A glutamate on a loop just past a helix sits in the middle of this site, ringed by antibody side chains. The target is an Lrp/AsnC family transcriptional regulator from Thalassovita, possibly a single domain of it, and the binder is an antibody Fv.

Target sequence: MTTCVFVQIRCKPGTTYEVAEEIALREIHSELFSTSGEFDLLMKLYIPGGEDVGKYINENVRNIAGIERTLTTLTFKAF

Starting heavy and light chains: VH: EVQLVESGGGLVQPGGSLRLSCAASGYTYDDGLTHWVRQAPGKGLEWVGYNLPDFFRTNYNEKFKGRFTISSDKSKNTAYLQMNSLRAEDTAVYYCSRFGPERNKYYWGQGTLVTVSS VL: DIQMTQSPSSLSASVGDRVTITCRASQADDIDVAWYQQKPGKAPKLLIYSNSILQTGVPSRFSGSGSGTDFTLTISSLQPEDFATYYCQERNSKTYTFGQGTKVEIK

Folding the sequences together gives this model.
């Protein structure tokens, strides 16, 4: 069973579009938005059942050039 | 439900041109890759290329560069494969596929047959 | 471009057998490999992505492994419904090349 998470991503200045493009090319996101505020991107994705969420994000997201930090929000129930 | 439907296949003479369509339904937002893949009768799968329209990016299997063009029309939620200078070896079933925005699924159409012969 | 060499081209096995299919990339880039099952007259179905991650709804008897240039799909206990052709695919941001395929026949 997959787990839905949201990841907010802060990018180095001027790299937001390159980061978004790389996320799309890796085909890991369900939805991806540019945002205002402290973070530059908001990503919705589904993590495969049995995978460690932190490890999955580190291996598939945080290694993208241009990312400064991420904030992962787990979800429990969809209404 | 997300569905992909290819269309536009048919019989064409060598040297001719044909445009295939891949219409998506079941969602109204598409900012991911659309791939084209072909399979000649009795043969394996062959990646043709992809289109990522929000980033103005298209990439091709080197074998097809110059003859095939991938494009899209977001208002119709449709991707296109323009094939020019067709040869007999281009005879194949052509599929489109997309990574779905829901449930982490890879969706495939049922394919459309292109036959290139005299 | 990356070439994907898949072996064997075909094999026969009995229900319950362990089946192993290999795929070798021509270059040792950061290659992300997917595995597909295709039955006659049907579109391919994704089994494994990111080398080893099982797609939702795929039975746990399927597993993937490998890194660098060598990748493996394993079916731990072959079932009658596993009769099909299997393809590997490299998935880097530039190319998405398939292997030639492996036909698995059930005795």
């Amino acid at each position: 069973m997959t787990t839905c998470v949201f990841v907010q991503i802060r990018c180095k200045p001027g790299t937001t579009y390159e980061v978004a493009e790389e996320i799309a090319l890796r085909e890991i996101h369900s939805e991806l938005f540019s945002t205002s505020g402290e973070f530059d991107l908001l990503m919705k994705l589904y993590i495969p059942g049995g995978e460690d969420v932190g490890k999955y994000i580190n291996e598939n997201v945080r290694n993208i050039a241009g990312i400064e930090r991420t904030l992962t929000t787990l979800t429990f129930k969809a209404f | 439900e997300v569905q992909l439907v290819e269309s536009g296949g048919g019989l064409v003479q060598p040297g001719g041109s044909l445009r295939l369509s891949c219409a998506a339904s079941g969602y109204t937002y598409d900012d991911g890759l659309t791939h084209w893949v072909r399979q000649a009768p009795g043969k394996g799968l062959e990646w043709v290329g992809y289109n990522l329209p929000d980033f103005f990016r298209t990439n091709y299997n080197e074998k097809f560069k110059g003859r095939f063009t991938i494009s899209s029309d977001k208002s119709k939620n449709t991707a296109y494969l323009q094939m020019n200078s067709l040869r007999a070896e281009d005879t194949a079933v052509y599929y489109c596929s997309r990574f779905g925005p829901e449930r982490n699924k890879y969706y495939w159409g049922q394919g459309t047959l292109v036959t290139v012969s005299s | 471009d990356i070439q994907m060499t898949q072996s064997p081209s075909s094999l026969s096995a009995s229900v319950g057998d362990r089946v192993t299919i290999t795929c070798r990339a021509s270059q040792a880039d950061d290659i992300d490999v997917a595995w597909y099952q295709q039955k006659p007259g049907k579109a391919p179905k994704l089994l494994i992505y990111s080398n080893s991650i099982l797609q939702t709804g795929v039975p746990s008897r399927f597993s993937g492994s490998g890194s660098g240039t060598d990748f493996t799909l394993t079916i731990s206990s072959l079932q009658p419904e596993d009769f099909a052709t299997y393809y590997c695919q490299e998935r880097n941001s530039k190319t998405y090349t398939f292997g030639q395929g492996t036909k698995v026949e059930i005795k």

Structures and outcomes alike are computed, not measured: each effect comes from comparing how predicted interfaces score. Numbering runs sequentially along each chain.

That glutamate, target Glu27, starts out hydrogen bonded to heavy His35 and Tyr106, packed against heavy Leu33 and Phe99, and paired with light Arg91. Heavy CDR-H2 covers the target's helix from Ala20 to Leu25. The starting antibody serves as the first working design.

What do heavy D31Y, H35Y and P101N do together? The candidate ranks worse. Neither tyrosine finds a steady contact, so heavy His35's hydrogen bond to target Glu27 is gone, and Asn101 only grazes target Ser30, to which proline made a backbone hydrogen bond. These losses plausibly outweigh new contacts from heavy Phe99 and Lys105.

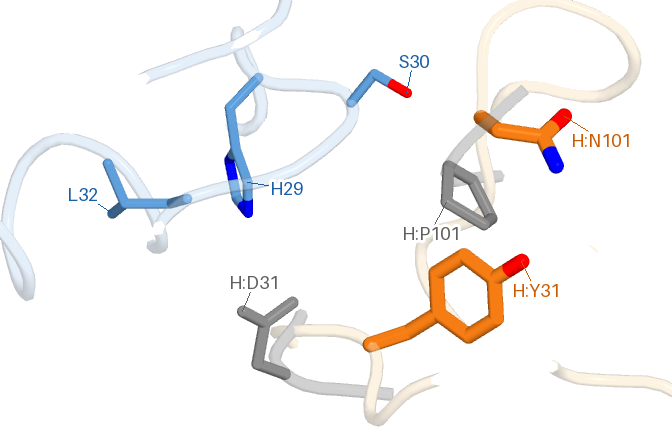
Heavy D31Y and P101N near target His29, Ser30 and Leu32, with old side chains in gray, new ones in orange and target residues in blue. Each close-up shows one of several predicted models, with close polar atoms joined by dashes; only those that persist from model to model count as bonds in the text.

How does heavy R57K fare with light Y49F and S50N? Predicted binding is about unchanged, and the swaps are set aside. Lysine keeps arginine's salt bridge to target Glu21 but loses its packing on Leu25. Light Phe49 settles against target Pro48 and light Asn50 hydrogen bonds to target Asn60, so gains and losses may cancel.

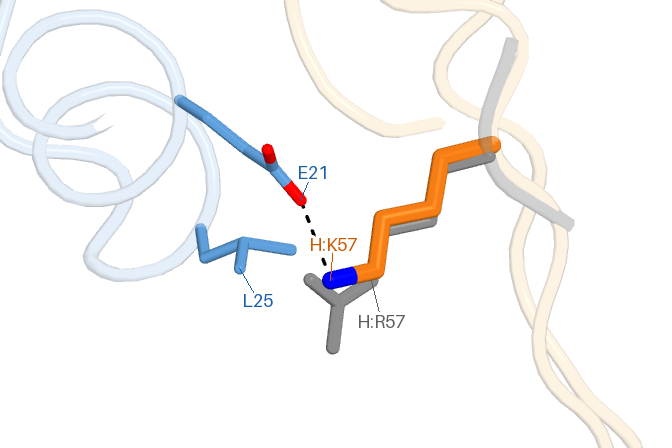
Heavy R57K beside target Glu21 and Leu25.

What comes of heavy Y29F, P101N and N104Q? This candidate scores below the working design. Heavy position 29 makes no steady contact either way. The longer Gln104 reaches the backbone of target Ile28 and Tyr46, but Asn101 loses the bond to Ser30, and heavy Phe99 and light Arg91 both let go of target Glu27, a likely cost.

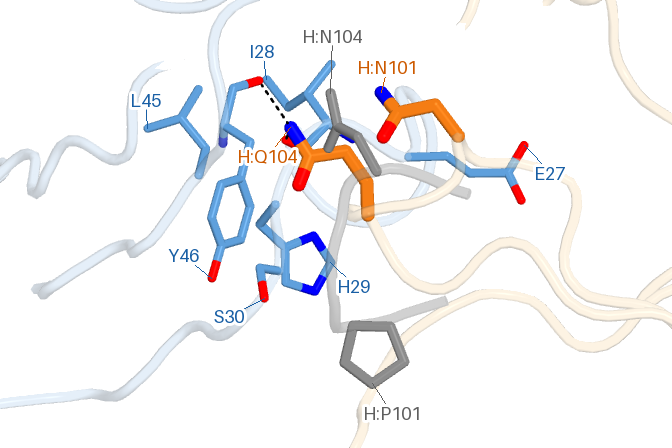
Heavy N104Q and P101N near target Glu27, Ile28, His29, Ser30 and Tyr46.

And heavy L33P and R103Y with light I53R? The modelled interaction gets weaker. Light Arg53 trades packing on target Pro48 for salt bridges to Glu51 and Glu59, while heavy Tyr103 has no steady partner. Pro33 packs where leucine did, yet heavy His35 loses its bond to target Glu27 and heavy Arg57 slips off Leu25. Proline may distort CDR-H1, though no swap is isolated here.

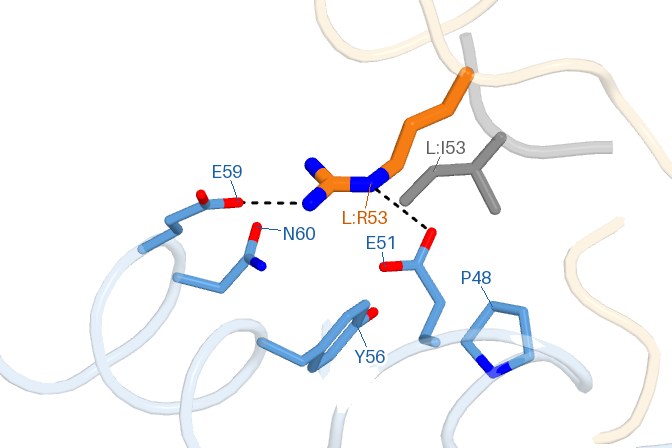
Light I53R near target Pro48, Glu51 and Glu59.

What does heavy D31Q do alone? It ranks about level and is not kept. Aspartate only brushes target His29, whereas glutamine reaches the backbone of target Leu32. An extra hydrogen bond need not pay, perhaps because it merely replaces one to water.

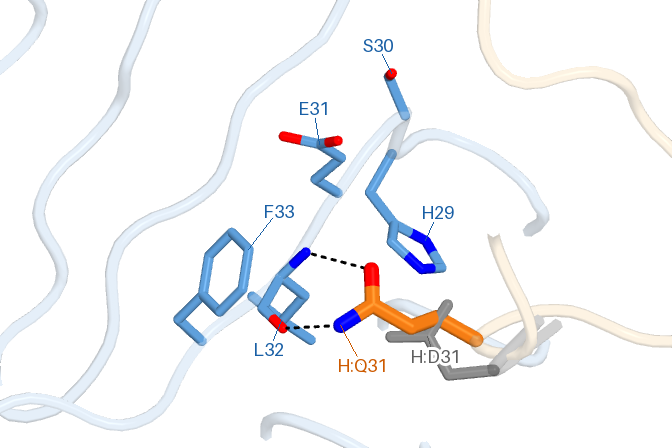
Heavy D31Q near target His29 and Leu32.

How does light S93D, in CDR-L3, compare? Predicted binding hardly moves, so serine stays. Aspartate keeps the packing on target Leu25 and brings a like charge near target Glu22, which the model appears to tolerate.

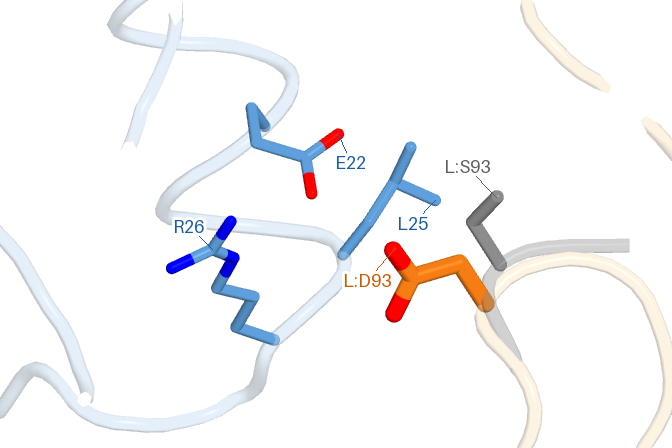
Light S93D beside target Glu22 and Leu25.

What happens with heavy D31L, L33D and F99P? The candidate ranks far worse, and the model cannot place it on the target with confidence, so no new contacts can be read. Heavy Leu33 and Phe99 both pack on target Glu27 in the working design. Putting an acid beside that glutamate while removing an aromatic ring is a plausible cause.

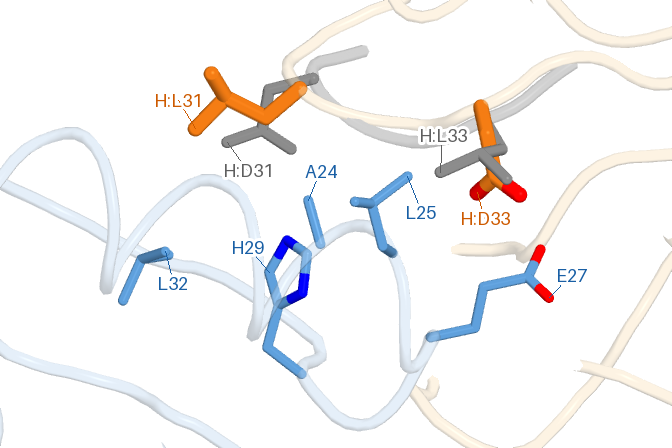
Heavy D31L and L33D, laid onto the working design's pose, near target Leu25, Glu27 and His29.

Where does heavy F55Y, in CDR-H2, land? It scores below the working design. Tyrosine keeps phenylalanine's packing on target Ala20 and Glu21 and adds Tyr17, so the contacts do not explain the drop. The hydroxyl may be awkward to accommodate against the helix.

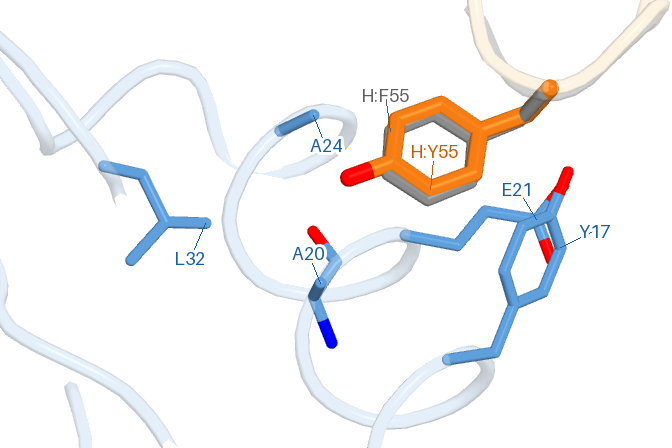
Heavy F55Y against target Tyr17, Ala20 and Glu21.

What about heavy G32H, in CDR-H1? The modelled interaction gets stronger, and this candidate becomes the working design. Glycine makes no steady contact, but histidine packs on target His29 and hydrogen bonds to its backbone. Neighboring heavy Asp31 now bonds to His29 too. A ring with polar nitrogens seems to suit this loop, offering both surface and a bonding partner.

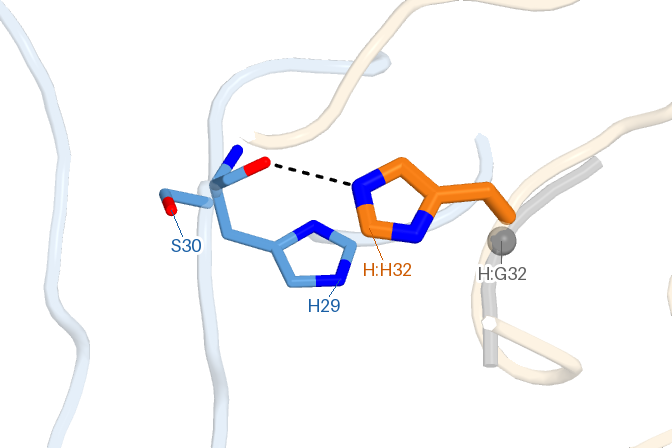
Heavy G32H beside target His29 and Ser30.

How does heavy N104G, in CDR-H3, turn out? The ranking is much the same, and asparagine stays. By now Asn104 packs on target Tyr46 and bonds to its backbone. Glycine gives up both contacts, which suggests that they contribute little in this design.

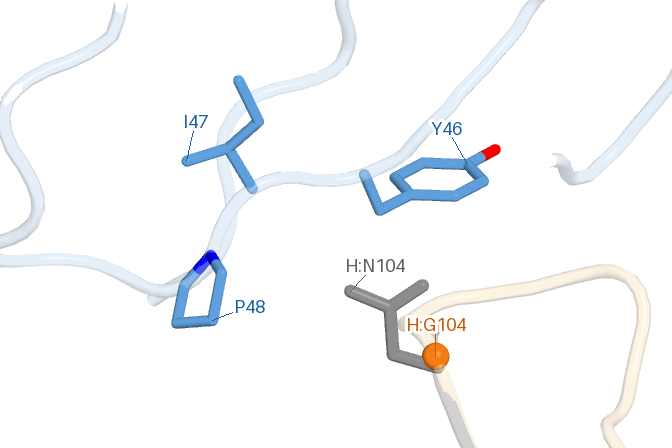
Heavy N104G near target Tyr46 and Pro48.

What do heavy G100D and P101N do with light I53R? Predicted binding is improved, and all three swaps are carried forward. Where proline held only target Ser30, Asn101 bonds to the backbone of Ile28 and Tyr46 and packs on His29, Ser30 and Tyr46, while heavy Asn104 leaves Tyr46. Light Arg53 exchanges packing on target Pro48 and Tyr56 for a salt bridge to Glu51, and light Tyr49 takes up Pro48.

Both P101N and I53R have appeared in weaker candidates, so context seems to matter. Heavy Asp100 has no steady target contact, but it or His32 may help position Asn101.

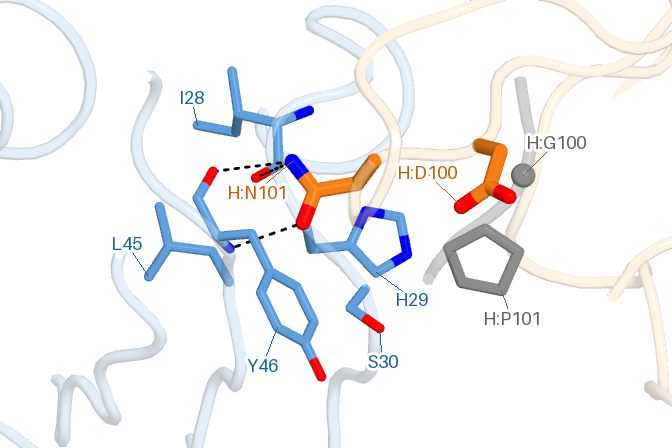
Heavy P101N and G100D near target Ile28, His29, Ser30 and Tyr46, with the earlier binder laid onto the candidate's pose.

What follows from heavy D31Q and N101L with light S93A? The candidate scores far below the working design. Gln31 keeps its bonds to target His29 and adds Leu32, while light Ala93 loosens the packing on target Leu25. Leu101 still packs against the target, but its nonpolar side chain cannot supply asparagine's bonds to the Ile28 and Tyr46 backbone. That is the likeliest cause, though three swaps share the result.

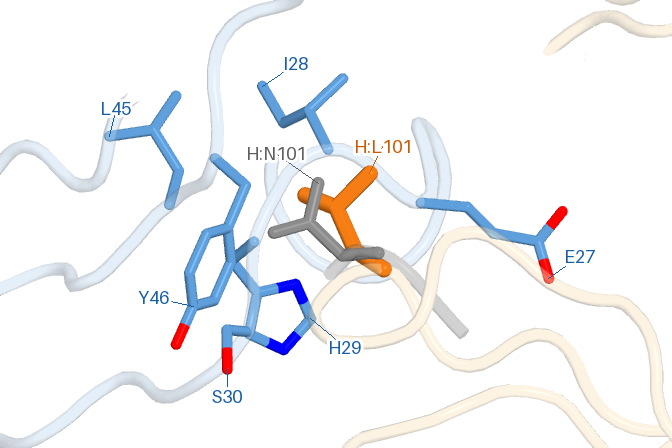
Heavy N101L near target Ile28, His29, Leu45 and Tyr46.

How does light Y49S, a framework swap, compare? Predicted binding is essentially unchanged, and tyrosine is retained. Serine loses the contact with target Pro48, and light Arg53 stops packing on Glu51, so this packing appears dispensable.

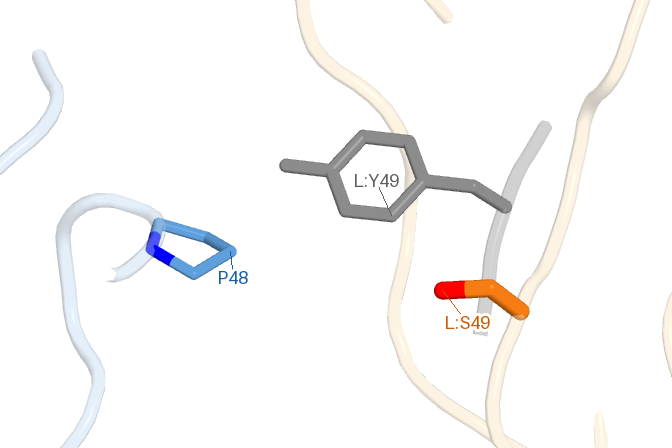
Light Y49S beside target Pro48.

What of heavy F99W and N104Q with light N51A? This candidate ranks better and becomes the working design. Tryptophan packs on target Glu27 as phenylalanine did and, having a ring NH, also bonds to its backbone. Gln104 bonds to the backbone of target Tyr46 and packs on Pro48, where asparagine had lost contact. Heavy His32 shifts its backbone bond from target His29 to Ser30. Light position 51 stays out of contact, so the heavy swaps are the likelier contributors.

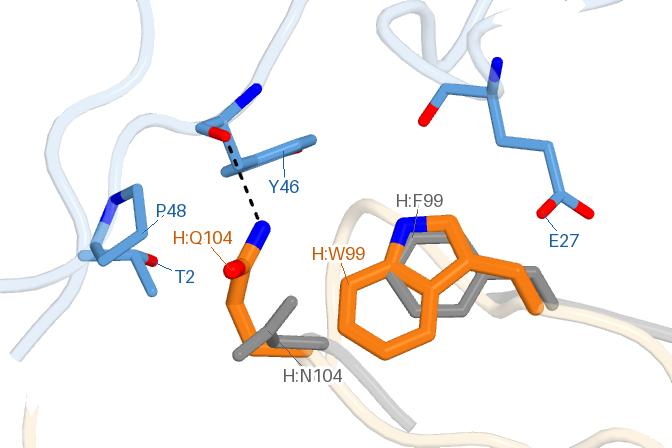
Heavy N104Q and F99W near target Glu27, Tyr46 and Pro48.

How do heavy D31G and W99Q fare with light Y96R? Predicted binding is reduced. Light Arg96 keeps tyrosine's bond to the backbone of target Leu25 and adds a salt bridge to Glu27. However, Gly31 keeps only the backbone bond to target His29, and Gln99 loses tryptophan's ring and its bond to Glu27. The new charge pair apparently does not make up for them.

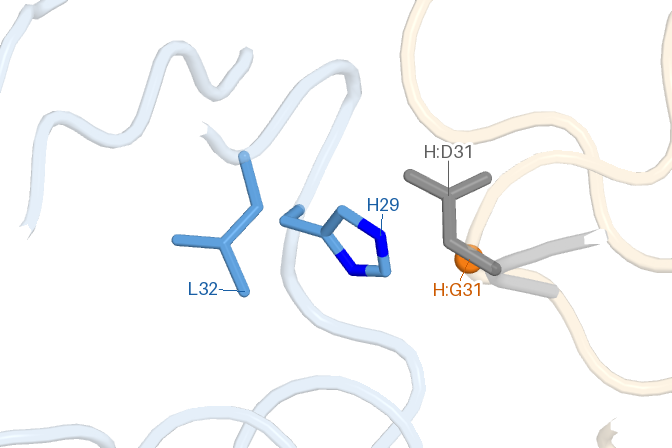
Heavy D31G near target His29 and Leu32.

The best design overall carries heavy G32H, F99W, G100D, P101N and N104Q with light N51A and I53R. It ranks far better than the start, and its interface is predicted with confidence.

Final heavy and light chains: VH: EVQLVESGGGLVQPGGSLRLSCAASGYTYDDHLTHWVRQAPGKGLEWVGYNLPDFFRTNYNEKFKGRFTISSDKSKNTAYLQMNSLRAEDTAVYYCSRWDNERQKYYWGQGTLVTVSS VL: DIQMTQSPSSLSASVGDRVTITCRASQADDIDVAWYQQKPGKAPKLLIYSASRLQTGVPSRFSGSGSGTDFTLTISSLQPEDFATYYCQERNSKTYTFGQGTKVEIK

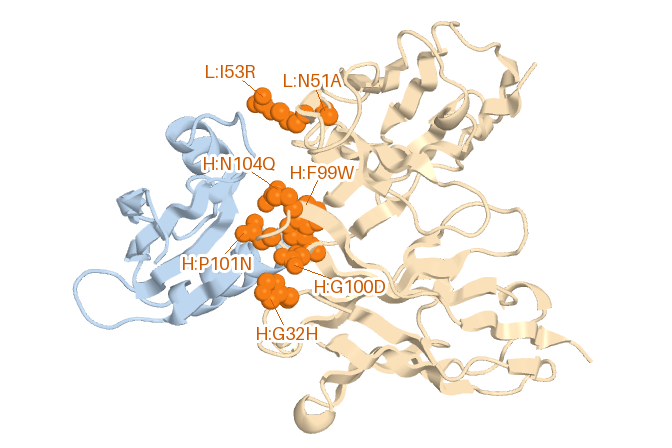
The final complex, with the target in pale blue, the binder in pale orange and side chains that differ from the start as orange spheres.

The predictions favor a binder that encloses target Glu27, with hydrogen bonds from heavy His35 and Tyr106 and packing from heavy Leu33 and Trp99. On the target's helix they favor heavy Tyr50, Leu52 and Phe55 over Ala20, Ala24 and Leu25, with a positive charge at heavy 57 facing Glu21.

Along target Ile28 to Ser30 and at Tyr46, they favor side chains that can bond to exposed backbone. Heavy His32 is the only gain shown by a single swap, while Asn101 and Gln104 appear in improved candidates only with the right company. Light Arg53 complements target Glu51, and light 49 and 93 tolerate some change.

The predictions argue against tyrosine at heavy 55 and, less cleanly, against leucine at heavy 101, acid or proline at heavy 33, and losing the ring at heavy 99. Extra contacts elsewhere do not rescue the candidates that give up their existing hold on target Glu27.